# Nanobody substitutions against Cas6

The target was the CRISPR-associated endoribonuclease Cas6 from Faecalibacterium.

Target sequence: MIQQLQLVLAPPTGVRVPQAWAYRLYGWLMAQLPADVGDALHLQGEHPIAHFLHFSPEKQALIWTVNLLDETVRQSVSPLLTSVKEIPLHESPLPVTEVRVSPAVSAVELIRFGRSYGESRAKLVFLSPCAFKQSGRYAIFPQETLLLQSLTAHWNAAFPEYALTDDDALLALQQGLHIVDYNLRTTRYPLKETRIPSFQGSVTVEAHLAPPLLELWNALLSFAPYGGVGIKTTLGMGGAVCSIGRTGAP

Starting nanobody, numbered sequentially along the chain: QVQLVETGGGLVQPGGSLRLSCTASGHTLSGSHANWVRQAPGKGLEWLSGINGSGSKTYYVDSVKGRFTISRDNAKNTLYLQMNSLQPDDTAVYFCARPDGEDTPPFTFIYWGQGTQVTVSS

This is the structural model for those sequences.
């Protein structure tokens, strides 16, 4: 089971909180866990936490989104975050004014959603800086193959019992996906001694897929807000949301 | 602050019908997907149905197709679920839910109602 939490943060007046402070929030969170839990997380290949900071213009609020991607992390982290009132970062304490807890979901429920939401067009919005790594170099322009490979890798890490490993199916998926619109800007994500070249904004993907593959693609899209897109999702990068189908604005 | 309030639950015999309502306050439902979700005793949440912002597209899980109908009245800021041919395994708490801002997949909904109990029993 995976789960999303959102913490609404209220920085003191005059305190500026860049998105890269997500790394510091993660460091605080790891320090709150029992040492054996923290050590077990470090031994895993893909980290079972994806998280990011973003400013919501609609809410006029700074939001920390935390995705708990396995049962152990969900059981240990969810109760801790639901009770937190303030996060004592070295630079400034960050009061928590609201905690929103989404229900826990399974791969089966995301797959069932993908079967029910049989739309061929979707918009991905990157709420935190996103990048890919390709042959040791940063790739900062989303391509259909990079999107699919990243979503598949994150899905397989979260749901090893439902892993997508059929190369013929993955190739057919890749060949049927087309970016048809985008609104992107470049940015950088400061991380320790580096500034990772990145992008933010949105892409629109149109799927030309037979129904079983379209259902699978829509399941992956329903997972994107949990697993994120691209590199360093455990460090605040690649936070995303997805709209499946055309918006029904009045 | 967005608030969602579900009404219309109750006790019904097998084969019966109920109509659930969900009224939003603080923001309009226009321009976003709205959804019905349920939780049976001792089970996880089950997404049942969704509707787009204009109401022109509807979505259902297979187990409720033909029995349940989602609709919306944007002028009243209200979402509906008409439930027909109810069976004992439809017994659950029913919630309405919506995303914050743009339409998102159902399980990352930010706004939830308190839920309304539906009990199907002879």
């Amino acid at each position: 089971m995976i789960q999303q939490l959102q913490l609404v943060l209220a920085p003191p007046t005059g305190v500026r909180v860049p998105q890269a402070w997500a790394y510091r929030l993660y460091g605080w969170l790891m320090a709150q866990l029992p040492a054996d839990v923290g050590d077990a997380l470090h031994l895993q290949g893909e980290h079972p936490i994806a998280h990011f900071l973003h400013f919501s213009p609609e809410k006029q609020a700074l939001i920390w989104t935390v995705n708990l991607l396995d049962e152990t992390v969900r059981q240990s982290v969810s109760p801790l975050l639901t009770s937190v009132k303030e996060i004592p970062l070295h630079e400034s304490p960050l009061p928590v004014t609201e905690v929103r807890v989404s229900p826990a979901v399974s791969a089966v429920e995301l797959i069932r959603f993908g079967r029910s939401y049989g739309e061929s067009r979707a918009k991905l919005v990157f709420l935190s800086p996103c990048a890919f790594k390709q042959s040791g170099r940063y790739a900062i322009f989303p391509q259909e193959t990079l999107l699919l490979q990243s979503l598949t890798a994150h899905w397989n890490a979260a749901f090893p019992e439902y892993a997508l490993t059929d190369d013929d199916a993955l190739l057919a998926l890749q060949q049927g996906l087309h970016i048809v619109d985008y609104n992107l800007r470049t940015t950088r994500y400061p991380l320790k001694e580096t500034r990772i070249p990145s992008f933010q904004g949105s892409v629109t993907v149109e799927a030309h897929l037979a129904p079983p593959l379209l259902e699978l693609w829509n399941a992956l899209l329903s997972f994107a807000p949990y697993g994120g897109v691209g590199i360093k999702t455990t460090l605040g990068m690649g936070g995303a949301v997805c709209s499946i189908g055309r918006t029904g604005a009045p | 602050q967005v608030q969602l309030v579900e009404t219309g639950g109750g006790l019904v015999q097998p084969g019966g019908s109920l109509r659930l309502s969900c009224t939003a306050s603080g923001h309009t439902l226009s321009g976003s997907h709205a959804n019905w979700v349920r939780q049976a005793p001792g089970k996880g949440l089950e997404w049942l149905s969704g509707i787009n912002g204009s109401g022109s597209k509807t979505y259902y899980v297979d187990s409720v197709k033909g029995r349940f109908t989602i609709s919306r009245d944007n002028a009243k800021n209200t979402l509906y679920l008409q439930m027909n041919s109810l069976q004992p395994d439809d017994t659950a708490v029913y919630f309405c839910a919506r995303p914050d801002g743009e339409d998102t997949p159902p399980f990352t909904f930010i706004y939830w109602g308190q839920g309304t109990q539906v009990t199907v029993s002879s």

All structures and binding outcomes here were computed by a model, and none was measured.

## CDR2 and the middle of CDR3

The first step was S54G+K57S+I110V. In CDR2, Ser54 had no lasting contact and Lys57 formed a salt bridge with target Glu119; in CDR3, Ile110 lay against target Gln6 and Arg100. Predicted binding was greatly reduced. No reliable pose emerged, and although losing the salt bridge may have mattered, the substitutions could not be judged separately.

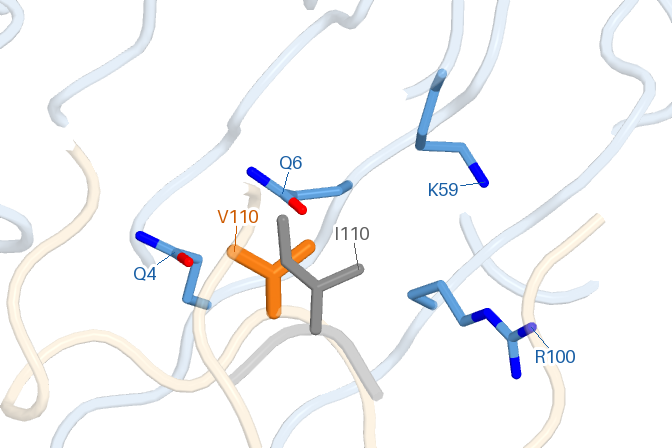
I110V near target Gln6 and Arg100, with the old side chain gray, the new one orange and target residues blue. Only one of the repeated predictions is pictured each time, with dashes for its possible hydrogen bonds; a bond that most other predictions lack is treated as absent in the text.

Y59F removed the hydroxyl from binder Tyr59, which rested on target Tyr117 and Glu119 and hydrogen-bonded to the latter. The variant was inferior to the start by the score. Its placement was uncertain, perhaps because that bond had helped anchor CDR2.

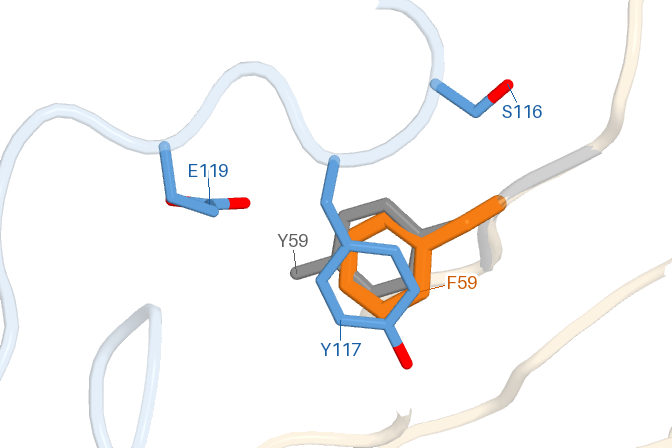
Y59F, overlaid on the earlier pose, near target Tyr117 and Glu119.

D103Y replaced a CDR3 aspartate whose backbone hydrogen-bonded to target Ser243. Predicted binding was improved, making this the incumbent, the design on which further steps were built. Tyr103 settled against target Val241 and Cys242, suggesting that this nonpolar stretch of strand suited a ring better than a carboxylate.

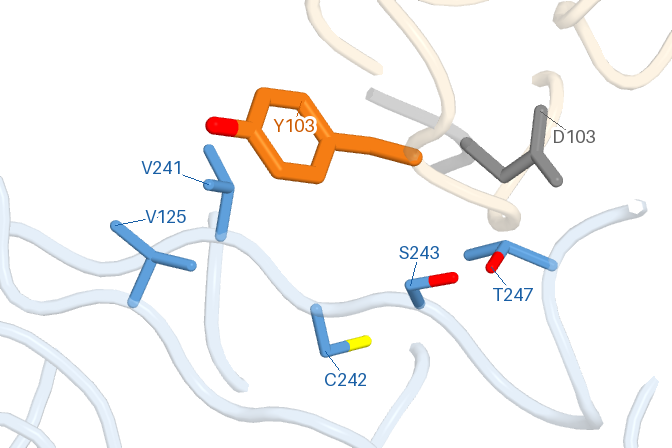
D103Y beside target Val241, Cys242 and Ser243.

## CDR1 and CDR2 facing the target loops

N35K put a lysine in CDR1, where Asn35 had only grazed target Tyr117. The variant was predicted to bind far more weakly than the incumbent. It had no dependable pose; a long, charged side chain may have been hard to accommodate there.

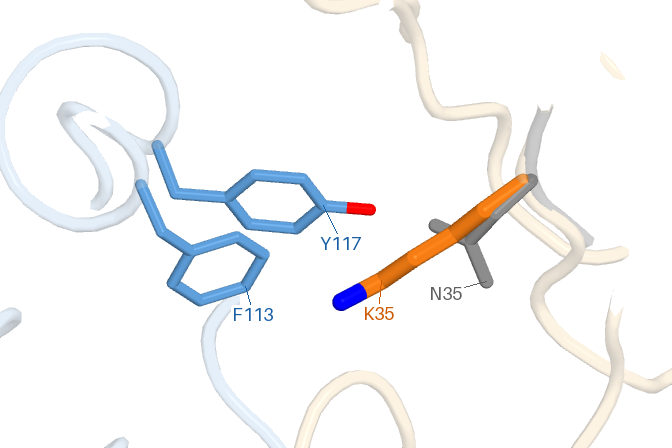
N35K, overlaid on the earlier pose, near target Phe113 and Tyr117.

K57L changed binder Lys57, which in this incumbent only just reached target Glu119. Predicted binding was sharply reduced. Leu57 found no stable partner and binder His33 lost its hydrogen bond to target Tyr117, although binder Phe107 gained packing on target Phe113 and Tyr226. The lysine's charge may have been useful even without close contact.

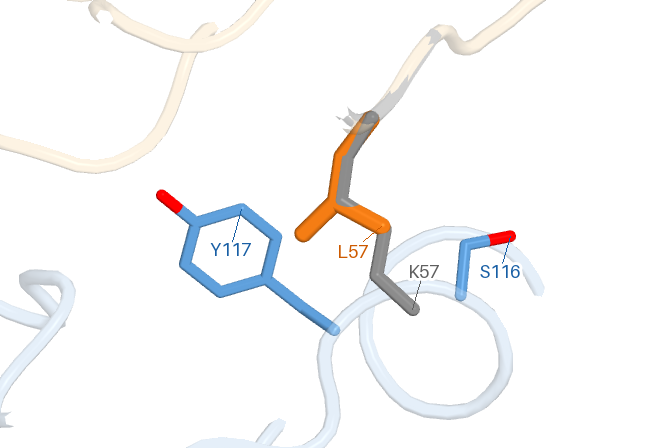
K57L near target Ser116 and Tyr117, with the old binder overlaid on the new pose.

S54G alone removed a CDR2 side chain that now brushed target Gly248. Predicted binding was essentially unchanged, and the incumbent stayed. Gly54 skimmed target Thr247 and Gly248, while binder Asn52 gained contact with Thr247. The serine apparently contributed little.

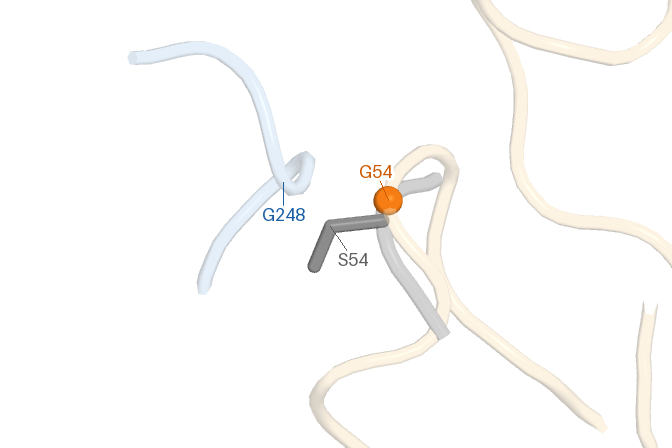
S54G beside target Gly248.

H33A shortened a CDR1 histidine that both leaned on and hydrogen-bonded to target Tyr117. The variant was about level by the score and was not kept. Ala33 made no persistent contact, and binder Phe107 came away from target Leu110. The histidine's interactions thus seemed dispensable, however convincing they looked.

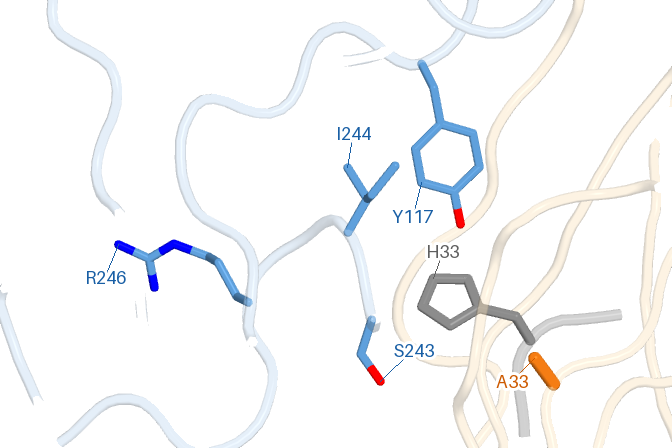
H33A near target Tyr117, Ile244 and Arg246.

## The ends of CDR3

H27I+N35P+D100F altered CDR1 and CDR3 together. Binder His27 had no regular partner, Asn35 grazed target Tyr117, and Asp100 sat near the similarly charged target Glu58. The combination was inferior by the score. Neither new CDR1 residue engaged the target, Phe100 only skirted target Gln6, Glu58 and Arg100, and binder Pro105 lost contact with target Ser222. No single substitution could be blamed.

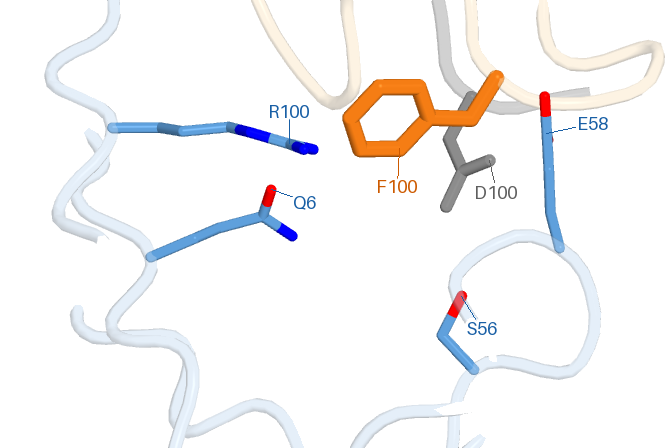
D100F among target Gln6, Ser56, Glu58 and Arg100.

D100H changed only that aspartate beside target Glu58. Predicted binding was reduced. His100 made just a glancing contact with target Ser56, so removing an apparent repulsion seemed insufficient without a useful interaction in its place.

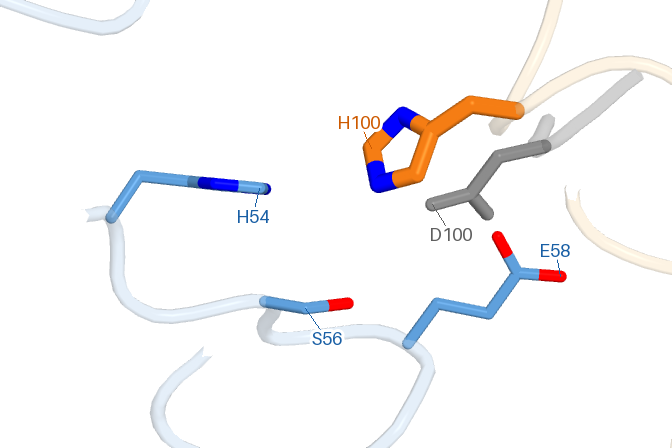
D100H near target His54, Ser56 and Glu58.

F109R introduced a charge where binder Phe109 lightly touched target Ser102. The result was far inferior by the score and could not be placed with confidence. So slight a contact did not explain the loss; the ring may instead have supported the shape of CDR3.

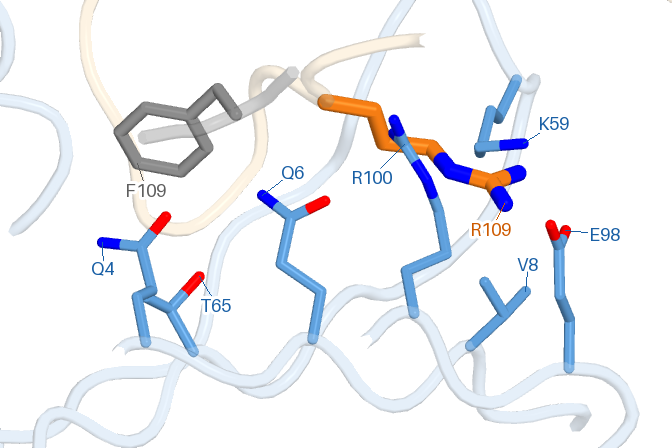
F109R, overlaid on the earlier pose, near target Gln4, Gln6 and Arg100.

D100E lengthened the binder's acidic side chain near target Glu58 by one methylene. This variant was predicted to bind more tightly and became the incumbent, retaining D103Y. Glu100 hydrogen-bonded to target His54 and Ser56. Binder Asn52, Glu102 and Thr104 also gained hydrogen bonds to the target backbone at Arg246, Gly248 and Cys242, respectively. Glutamate's extra reach probably delivered the carboxylate to donors that aspartate had missed.

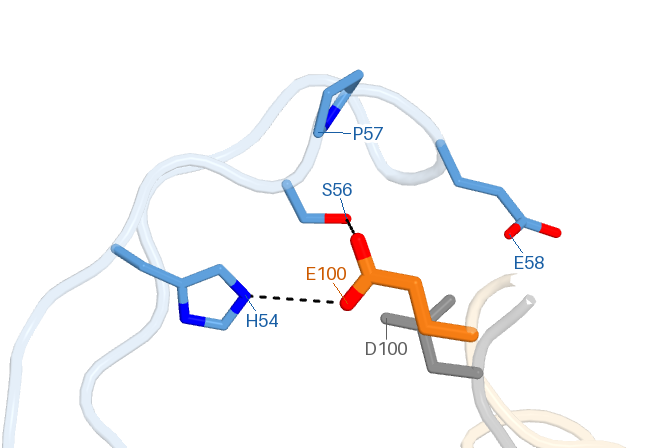
D100E beside target His54, Ser56 and Glu58.

## Around the target's helices and C-terminal segment

Y59R+E102R+Y111F came next. Binder Tyr59 held target Tyr117 and Glu119; Glu102 lay on target Thr247 and hydrogen-bonded to Ser243 and Gly248; Tyr111 brushed target Glu58, Lys59 and Arg100. Predicted binding was greatly reduced. No credible pose was obtained. Either arginine could have disrupted established contacts, but neither was tested alone.

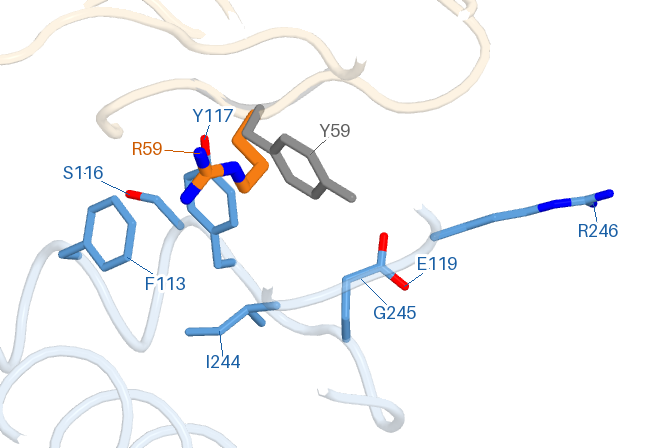
Y59R, overlaid on the earlier pose, near target Tyr117, Glu119 and Arg246.

P105S replaced a CDR3 proline nestled against target Ser222, Pro225 and Cys242. Predicted binding was roughly unchanged, so the incumbent remained. Ser105 kept only faint contact with Ser222 and Cys242, and binder Asn52, Ser54 and Glu102 lost contacts along target Arg246 to Gly248. The contacts did not explain why this cost so little.

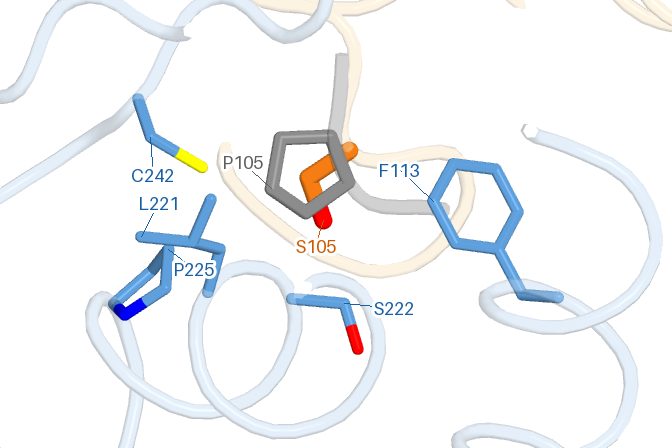
P105S near target Ser222, Pro225 and Cys242.

S54D+P105S+I110A replaced the same proline along with binder Ser54, which rested on target Gly248, and Ile110, which met target Lys59 and bonded through its backbone to target Arg100. The combination was superior by the score, and all three substitutions were carried forward. Asp54 formed a salt bridge with target Arg246, while Ser105 and Ala110 touched the target only lightly. Binder Glu100 gained a salt bridge to target Arg100, and binder Thr104 reached target Phe113. Since P105S alone had been neutral, the new charge pairs were a plausible cause, though no substitution could take sole credit.

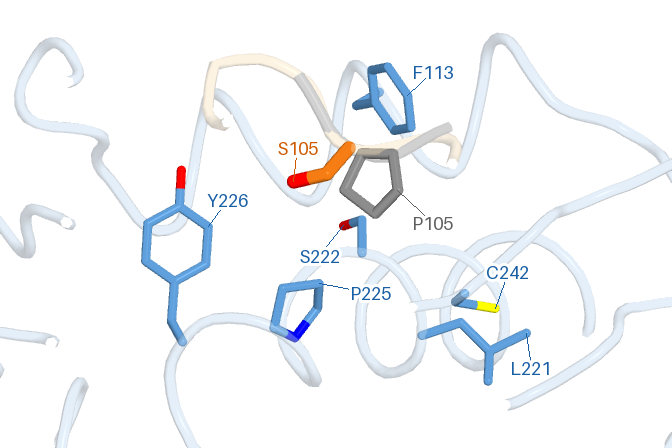
P105S among target Phe113, Ser222, Pro225 and Tyr226.

G50I+Y59F+Y103F changed binder Gly50, which skimmed target Tyr117, and the tyrosines facing target Tyr117/Glu119 and Val241/Cys242. The variant was predicted to bind more weakly. The pose shifted: Ile50 pressed against target Phe113 and Tyr117, Phe59 moved to Arg112, Phe113 and Ser116, and Phe103 added Val125 to its target partners. Binder Trp47 left target Ser116 and Tyr117, and the hydrogen bonds to target Glu119 and the Arg246 backbone disappeared. The new packing apparently failed to repay those losses.

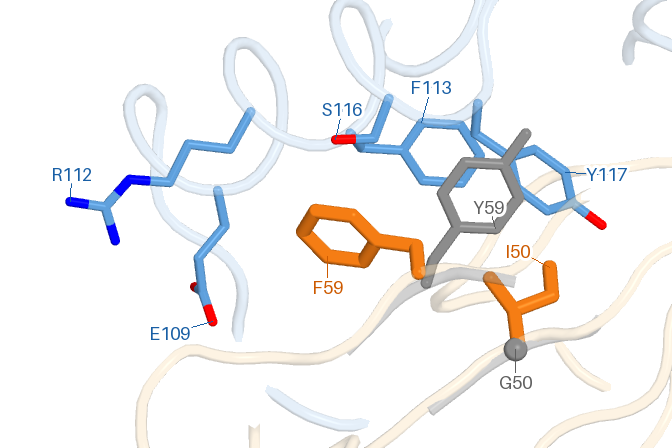
Y59F and G50I near target Arg112, Phe113 and Tyr117, with the old binder overlaid on the new pose.

## CDR3 along the target's strands

A110Y enlarged a binder alanine that scarcely reached target Arg100. Predicted binding was reduced. Tyr110 lay against target Gln6 and Lys59 and made a backbone hydrogen bond to Arg100. However, binder Glu100 lost its salt bridge to that arginine, and binder Glu102 its bond to target Ala249. The added bulk may have displaced more valuable interactions than it supplied.

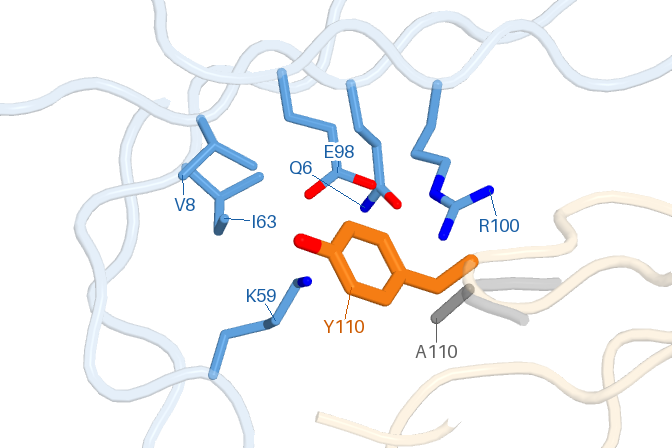
A110Y near target Gln6, Lys59 and Arg100.

Y103P+S105N+F109M replaced binder Tyr103, seated on target Val241 and Cys242, and two lightly engaged residues: Ser105, near target Phe113, Ser222, Pro225 and Tyr226, and Phe109, near target Ser102. By the score, it was inferior to the incumbent. Pro103 retained only Val241, Asn105 hydrogen-bonded to the Ser222 backbone, and Met109 stayed marginal. Binder Thr104 lost its packing on target Phe113 and Tyr117. Diminished packing was a possible cause, but the individual effects were unresolved.

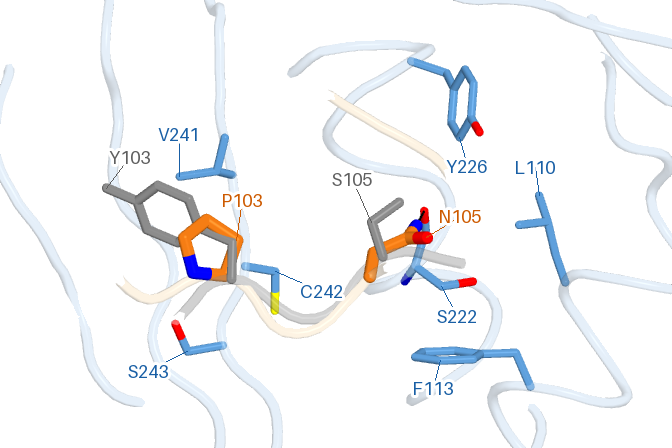
S105N and Y103P near target Ser222, Val241 and Cys242.

## The interface as a whole

The best design carried S54D+D100E+D103Y+P105S+I110A. It was far superior to the start by the score, with a confidently predicted interface.

Its sequence: QVQLVETGGGLVQPGGSLRLSCTASGHTLSGSHANWVRQAPGKGLEWLSGINGDGSKTYYVDSVKGRFTISRDNAKNTLYLQMNSLQPDDTAVYFCARPEGEYTSPFTFAYWGQGTQVTVSS

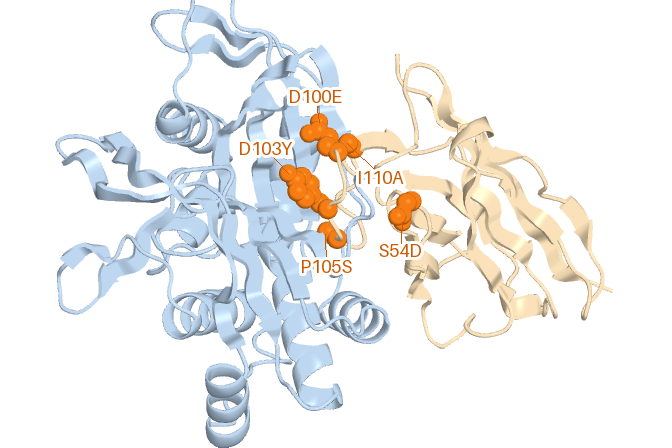
The whole final complex, with the target pale blue, the binder pale orange and side chains that differ from the start as orange spheres.

In CDR3, the predictions favored tyrosine at 103 against target Val241 and Cys242, and glutamate at 100 reaching target Ser56 and Arg100. Both preferences rested on single substitutions. In CDR2 they favored Tyr59, hydroxyl included, and a positively charged Lys57, both facing target Glu119. An acid at binder position 54 opposite target Arg246 and a small residue at 110 also seemed suitable, though their benefit appeared only in combination.

Other modelled contacts went untested: binder Trp47 and Thr104 on target Phe113 and Tyr117, binder Pro106 on target Leu110 and Phe113, and binder Leu45, Phe107 and Trp112 around target Pro103. Binder His33 and Pro105 tolerated alanine and serine, respectively.

The predictions disfavored lysine at binder position 35, leucine at 57, phenylalanine at 59, histidine at 100, arginine at 109 and tyrosine at 110. Overall, they favored added packing that left the surrounding salt bridges and hydrogen bonds largely intact.